# Fitting a helical minibinder to archease

The binding site on archease from Candidatus Bipolaricaulota poses a problem of mixed chemistry. A helix presents glycine, alanine and leucines among acidic side chains, the neighboring strands carry charges of both signs, and a loop contributes a pair of tyrosines. A binder has to cover the nonpolar surface while accommodating the polar groups scattered through it.

Target sequence: MMPYEILEHEADAGVRGIGSSLEEAFCEAARGMFSLMVDLEEVRPERAVPVAVEAETLEVLFVSWLGELLALRDLEGMVFSQFEVKIKKADGGWALEGKAYGEPLDPARHKPAVEVKAATYYGVKVGKDDGRYIAQCVVDL

Starting minibinder, 66 residues: MKKKTFEERYEEFEEELEKEYEFLEEKIEEVLERNPGDDEKIFLIILSHIDMFIIKVRYYLKRLLQ

Predicted complex (target, then binder):
Amino acid sequence: MMPYEILEHEADAGVRGIGSSLEEAFCEAARGMFSLMVDLEEVRPERAVPVAVEAETLEVLFVSWLGELLALRDLEGMVFSQFEVKIKKADGGWALEGKAYGEPLDPARHKPAVEVKAATYYGVKVGKDDGRYIAQCVVDL
Amino acid sequence: MKKKTFEERYEEFEEELEKEYEFLEEKIEEVLERNPGDDEKIFLIILSHIDMFIIKVRYYLKRLLQ
Repeated sequence: MMPYEILEHEADAGVRGIGSSLEEAFCEAARGMFSLMVDLEEVRPERAVPVAVEAETLEVLFVSWLGELLALRDLEGMVFSQFEVKIKKADGGWALEGKAYGEPLDPARHKPAVEVKAATYYGVKVGKDDGRYIAQCVVDL
Repeated sequence: MKKKTFEERYEEFEEELEKEYEFLEEKIEEVLERNPGDDEKIFLIILSHIDMFIIKVRYYLKRLLQ
């Protein structure tokens, strides 16, 4: 007779970027999100992919920023390790222009782990906290 | 009557998808303005996946039209 087990389910993860500027917080959150998926130290920042996002609020801008990166990961077959963004007020909200730096996925070197399926609006917060900027949300694994 | 090419049909769909994406984001903004709690977690996750799906479709269409 074989015993059986009840296995742990996949859990959501929270990512939070922290910085001295809003741009830095967005970039660090993106690094945090990709650190769940690959060994960031092994991802060479050799190719740049542009990203542009607009939204009425910083919260939607942030989740859309992470969502664009996940779409580009899937579409280009790339993983990213470094990021640059500029965030400016625009008519009706906010605009982000940025770049993601990385390379094509190399499973042997990058050692892929969990997959992030989506950045979600659950738990989203963007703002200043205790003298520093934060940008955070729950990502779906 | 003039028959549309496949490229013209794809371009029209891409434009319509952009309008739907903008509408979706407006609805997301309305939800977030209410400061949703844990009781709206599942709804927010569903909206997030719809948002993600649309982002991917937009990229695929741009690639087809190049």

All structures and binding changes here come from computational prediction, with nothing measured at the bench. The binder meets the site mainly through its second helix. Each mutant is compared with the current lead, which at first is the starting design.

## 1. Asp38Thr and Tyr59Ser

With Asp38Thr and Tyr59Ser, the modelled interaction gets much weaker. Originally, Asp38 in the binder's loop hydrogen-bonds to target Tyr122, while Tyr59 on helix 2 lies against target Ala71, Leu72 and Leu75 and hydrogen-bonds to Glu68. The mutant cannot be placed reliably, so its contacts are unknown. Losing the aromatic ring is a plausible cause, but the two substitutions cannot be separated, and neither is kept.

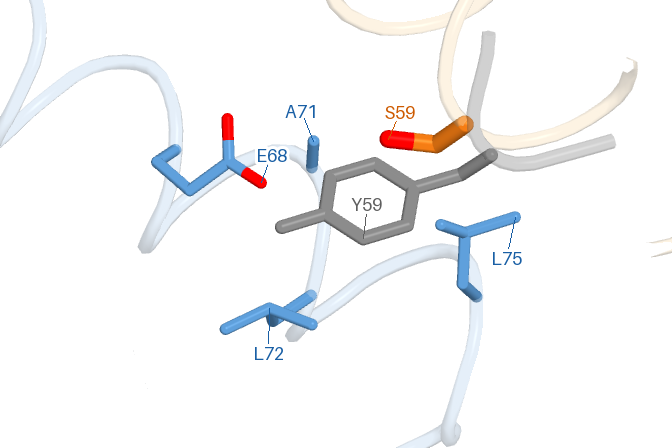
Tyr59Ser, with the old side chain in gray, the new one in orange, and target Glu68, Ala71, Leu72 and Leu75 in blue. Throughout, dashed lines are the polar contacts of just the one model drawn; the description keeps to bonds found in a majority of the models.

## 2. Lys27Met and Lys41Glu

Lys27Met with Lys41Glu raises predicted affinity, and this mutant becomes the current lead. On helix 1, Lys27 has no consistent partner, whereas Met27 rests against target Lys117. On helix 2, Glu41 gives up the lysine's salt bridge to target Asp12 for a hydrogen bond to His9, staying against Tyr122 but approaching the negative Glu10.

Elsewhere, binder Arg34 gains a salt bridge to target Asp140 and binder Leu47 reaches target Tyr121, while binder Glu25 and Ile28 lose contacts. The gain could come from either substitution or both.

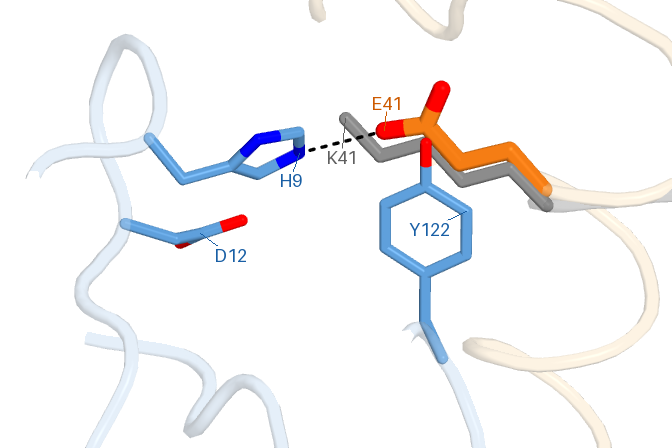
Lys41Glu beside target His9, Asp12 and Tyr122.

## 3. Met27Lys and Ile55Arg

The combination of Met27Lys and Ile55Arg is disfavored by the calculation and is dropped. Lys27 trades the contact with target Lys117 for a salt bridge to Asp140. Arg55, on helix 2, covers target Gly67 and Glu68 as isoleucine does, reaches Ala71 and pairs with the charge of Glu68, while binder Lys56 loses touch with Ala71. The new salt bridges may not repay the cost of taking charged groups out of water.

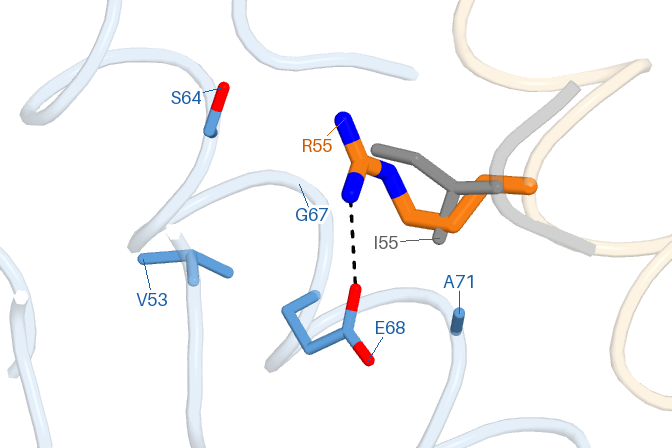
Ile55Arg with target Ser64, Gly67, Glu68 and Ala71.

## 4. Met52Gln

Met52Gln improves the modelled interface and is carried forward. In the middle of helix 2, methionine touches target Gly67, Leu70 and Ala71. Glutamine keeps only the Gly67 contact but adds a hydrogen bond to that residue's backbone. Glycine leaves the main chain accessible, so an amide that can bond there probably suits this spot better than broader nonpolar contact.

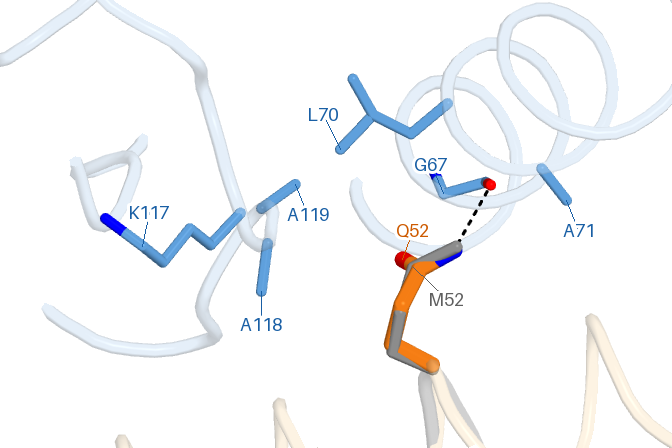
Met52Gln among target Gly67, Leu70, Ala71 and Lys117 through Ala119.

## 5. Ile45Phe

Ile45Phe brings a predicted gain and joins the current lead. Isoleucine at this helix 2 position only grazes target Asp12, Tyr122 and Asp140. Phenylalanine settles against these residues and also reaches Thr120 and Val138. The longer, flat side chain appears to fill a space between the target's strands and loop that isoleucine leaves mostly empty.

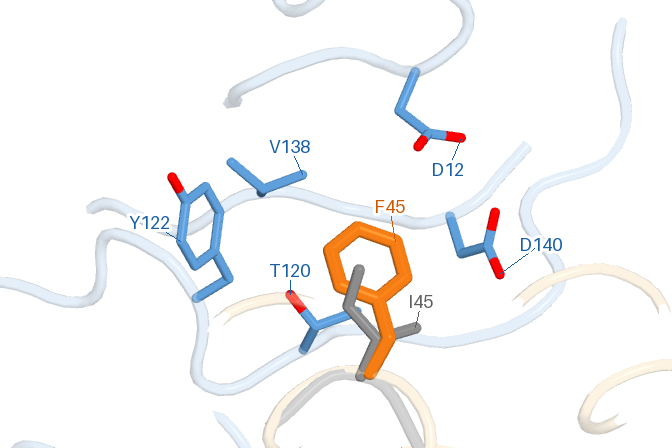
Ile45Phe with target Asp12, Thr120, Tyr122, Val138 and Asp140.

## 6. Leu44Lys and Arg58Lys

When Leu44Lys and Arg58Lys are made together on helix 2, predicted affinity falls, so the lead stands. Lys44 still lies against target Tyr121 and Tyr122, but puts a charge where leucine offers the rings only hydrocarbon. Lys58 retains arginine's charge yet loses its salt bridge to target Glu68, perhaps for lack of reach. Either change could account for the loss.

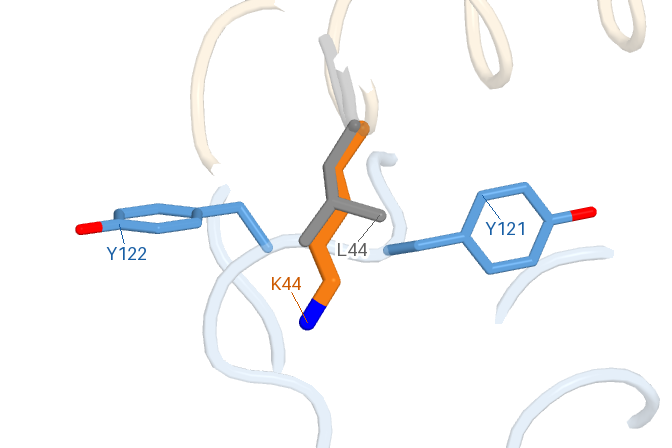
Leu44Lys next to target Tyr121 and Tyr122.

## 7. His49Ile

His49Ile weakens the modelled interaction and is not retained. From helix 2, histidine contacts target Lys117, Ala118 and Asp140, hydrogen-bonding to the aspartate. Isoleucine merely brushes Asp140. This charged part of the target's strands seems to call for a polar group with some reach, which a branched hydrocarbon cannot supply.

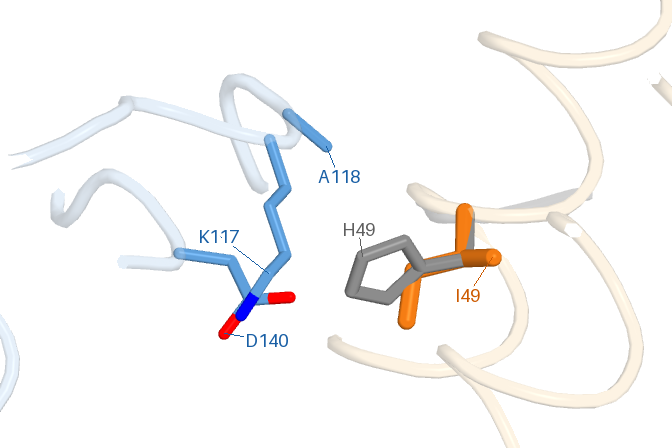
His49Ile facing target Lys117, Ala118 and Asp140.

## 8. Lys56His

Lys56His leaves predicted affinity about where it is, and the lead keeps lysine. Both side chains extend from helix 2 to target Ala71 and Asp74, with histidine replacing the salt bridge to Asp74 by a hydrogen bond. Binder Gln52 also picks up target Leu70. A polar partner for Asp74 apparently serves about as well as a fully charged one.

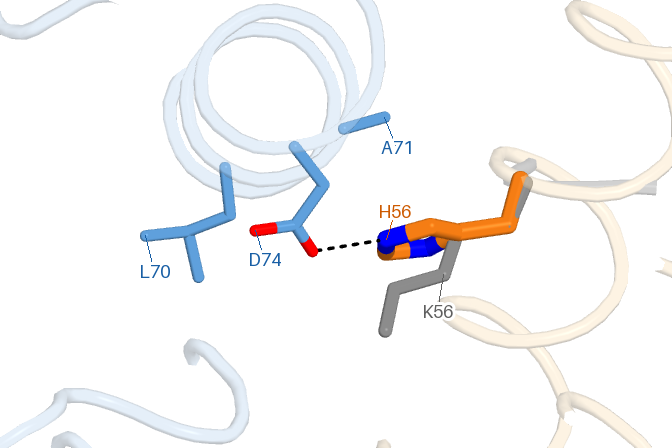
Lys56His near target Leu70, Ala71 and Asp74.

## 9. Leu44Glu and Asp51Gln

With Leu44Glu and Asp51Gln, the modelled interface deteriorates, and both are set aside. Glu44 stays against target Tyr121 and Tyr122. Gln51, also on helix 2, preserves aspartate's hydrogen bond to Tyr121 and adds one to target Ser64. However, binder Leu47 and Ser48 no longer fit closely against Tyr121, and binder Phe23 leaves target Lys117.

Both mutants with a charge at position 44 fare poorly. That suggests a preference for a nonpolar residue, although each carries a second substitution.

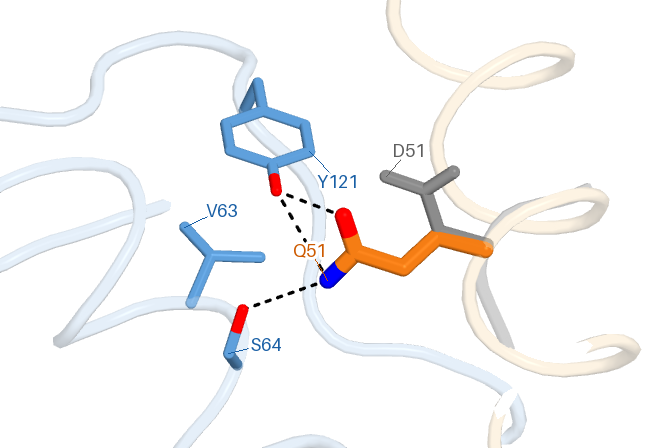
Asp51Gln with target Val63, Ser64 and Tyr121.

## 10. Glu41Ile

Glu41Ile produces a large predicted loss, so glutamate stays. Isoleucine maintains contact with target Tyr122 but cannot hydrogen-bond to His9. The binder's first helix also changes partners: Phe23 and Met27 lose target Lys117, and Arg34 loses target Asp140, while Glu25, Ile28 and Glu29 regain contacts seen in the starting design. The bond to His9 may therefore help set how the whole binder sits.

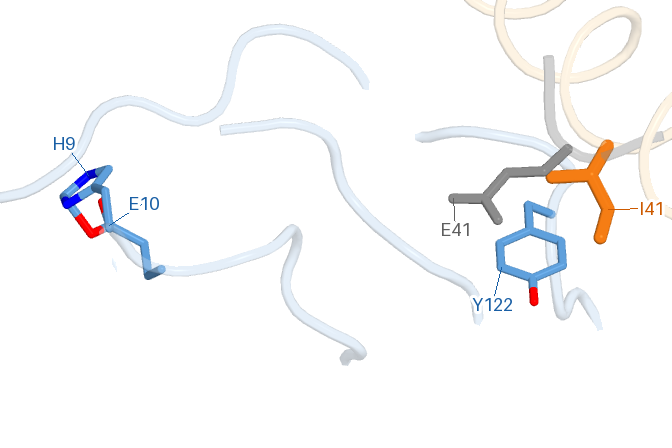
Glu41Ile beside target His9, Glu10 and Tyr122.

## 11. Gln52Trp

Gln52Trp is strongly disfavored by the calculation and is discarded. Tryptophan retains the hydrogen bond to the backbone of target Gly67 and adds contacts with Leu70, Ala71 and Lys117, so the contacts alone do not explain the result. Possibly the rigid indole is too bulky where binder and target helices approach closely.

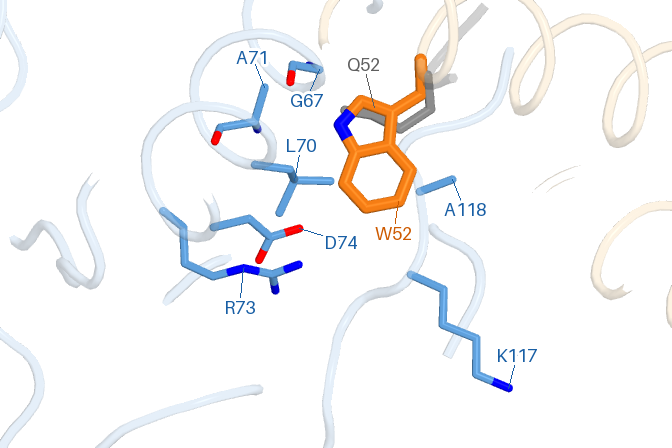
Gln52Trp amid target Gly67, Leu70, Ala71, Asp74 and Lys117.

## 12. Asp51Trp

After Asp51Trp, predicted affinity falls sharply, and the lead is unchanged. Tryptophan spreads across target Val63, Ser64, Gly67 and Tyr121, but aspartate's hydrogen bond to Tyr121 disappears. The binder moves on the target, with its Phe23 and Met27 leaving Lys117 and its Arg34 leaving Asp140. Making room for the large ring seems to cost interactions well beyond this position.

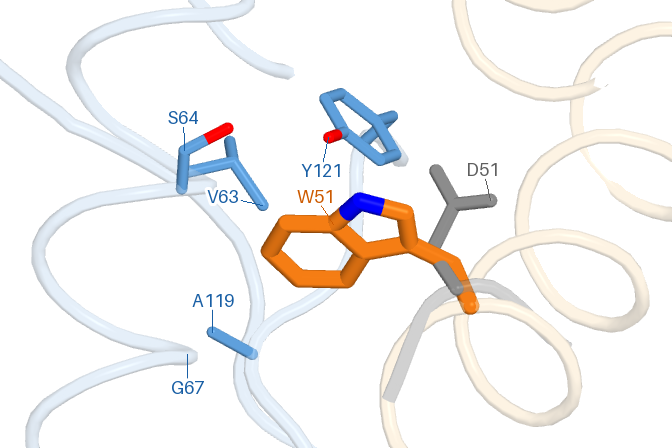
Asp51Trp with target Val63, Ser64, Gly67, Ala119 and Tyr121.

## 13. Phe45Trp

Phe45Trp makes the modelled interaction weaker and is not adopted. Tryptophan still meets target Asp12, Thr120, Val138 and Asp140, but loses Tyr122, and binder His49 loses target Lys117. Being aromatic is apparently not enough here, since the larger ring seems to match the space less well.

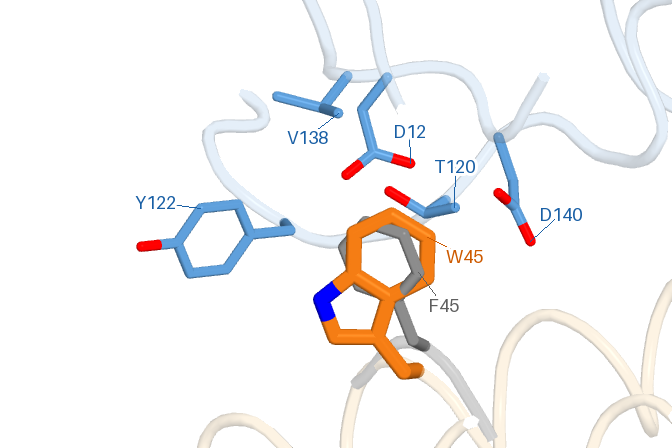
Phe45Trp among target Asp12, Thr120, Tyr122, Val138 and Asp140.

## 14. Asp51Phe and Ile55Gln

Pairing Asp51Phe with Ile55Gln gives a predicted loss, and neither goes forward. Phe51 touches target Tyr121 without the hydrogen bond that aspartate makes. Gln55 remains over target Gly67 and exchanges isoleucine's close fit against Glu68 for hydrogen bonds to Glu68 and the Ser64 backbone. The cost may lie in the missing bond at 51, the reduced nonpolar surface at 55, or both.

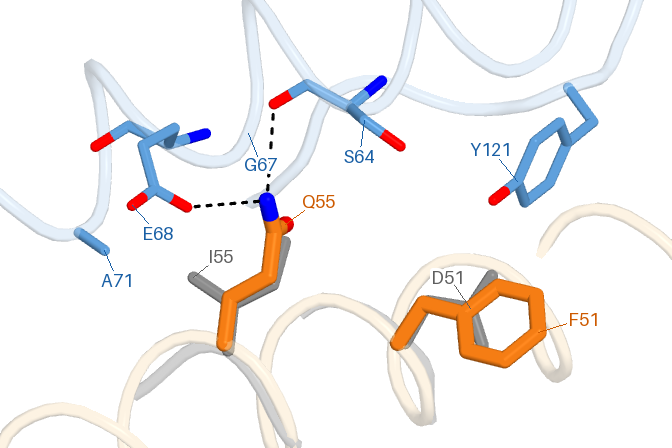
Ile55Gln and Asp51Phe with target Ser64, Gly67, Glu68, Ala71 and Tyr121.

## 15. Phe45Leu

With Phe45Leu, the modelled interface deteriorates, so phenylalanine remains. Of the target residues surrounding the ring, leucine holds on to only Thr120. Binder Arg34 also loses its salt bridge to target Asp140, and binder His49 its contact with target Lys117. Taken with isoleucine and tryptophan, this points to a preference for phenylalanine's particular size and shape.

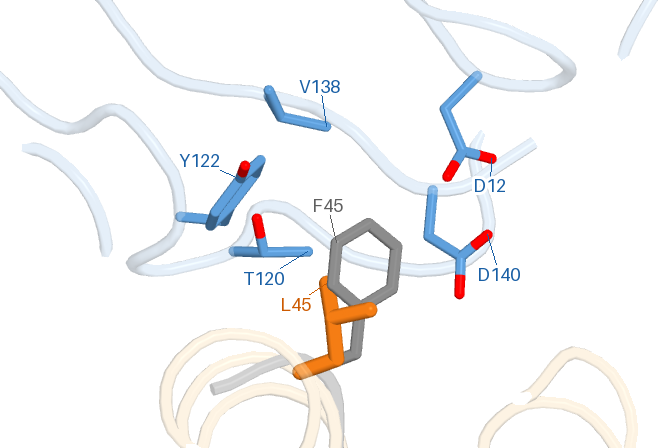
Phe45Leu alongside target Asp12, Thr120, Tyr122, Val138 and Asp140.

## 16. Asp51Glu

Asp51Glu is essentially neutral in the calculation, and aspartate is retained. Glutamate lies against target Tyr121 and hydrogen-bonds to it just as aspartate does, although binder Ser48 fits less closely against that tyrosine. An extra methylene seems tolerable when the carboxylate and its hydrogen bond survive.

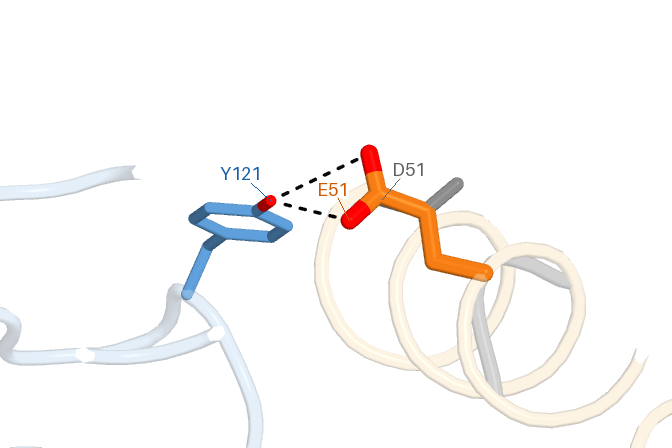
Asp51Glu next to target Tyr121.

## 17. Tyr60Leu

Tyr60Leu makes little difference to predicted affinity and is not taken up. Near the end of helix 2, tyrosine rests against target Leu75, which leucine hardly reaches. That contact probably contributes little, perhaps because binder Tyr59 and Arg63 also cover Leu75.

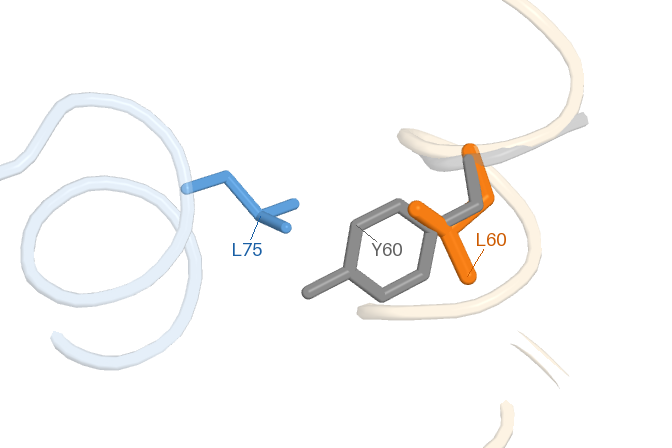
Tyr60Leu beside target Leu75.

## 18. Met27Trp and Leu47Val

With Met27Trp and Leu47Val, the modelled interaction holds about steady, and the current lead stays. Trp27 takes over methionine's contact with target Lys117, though binder Phe23 loses its own. On helix 2, the shorter Val47 still reaches target Tyr121. Both positions seem to accept other hydrophobic residues, unless opposing effects cancel.

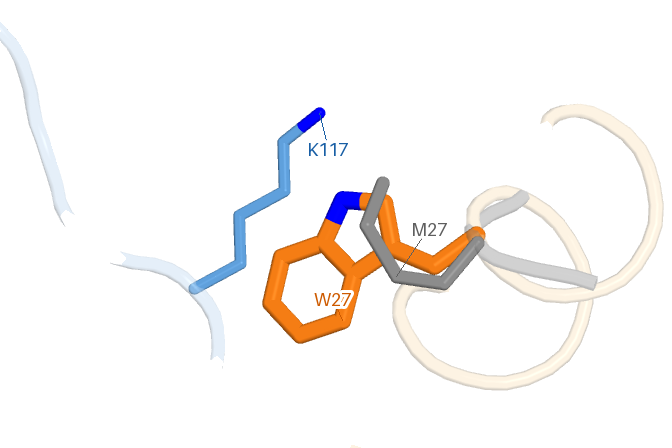
Met27Trp next to target Lys117.

## The best design and what the target asks of a binder

The best design overall is mutant 5, which carries Lys27Met, Lys41Glu, Ile45Phe and Met52Gln. Its interface is predicted with confidence, and its modelled interaction is much stronger than that of the starting design.

Final sequence: MKKKTFEERYEEFEEELEKEYEFLEEMIEEVLERNPGDDEEIFLFILSHIDQFIIKVRYYLKRLLQ

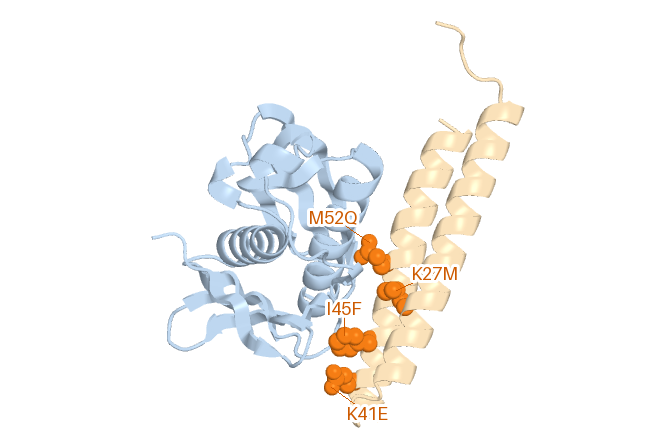
The final complex, with the target in pale blue, the binder in pale orange and the side chains that differ from the start as orange spheres.

The predictions favor a binder whose second helix combines fitted nonpolar side chains with well-placed hydrogen bonds. Single substitutions give the clearest evidence. They favor phenylalanine at 45 between the target's loop and strands, glutamate at 41 toward target His9, histidine at 49 toward target Asp140, either acidic residue at 51 toward target Tyr121, and glutamine at 52 against the backbone of target Gly67.

Paired substitutions suggest, less firmly, keeping binder Leu44 against the target's tyrosines, and binder Ile55, Arg58 and Tyr59 along the target's helix. There appears to be more freedom at binder position 56, where lysine or histidine can partner target Asp74, and at 27, 47 and 60, where other hydrophobic residues are tolerated.

The calculation disfavors tryptophan at 45, 51 or 52, smaller aliphatic residues at 45, and isoleucine in place of the hydrogen-bonding groups at 41 and 49. Extra contacts or salt bridges are no guarantee of a predicted gain on this surface, where the favored side chains seem to be those that fit the available space and satisfy the polar groups beside them.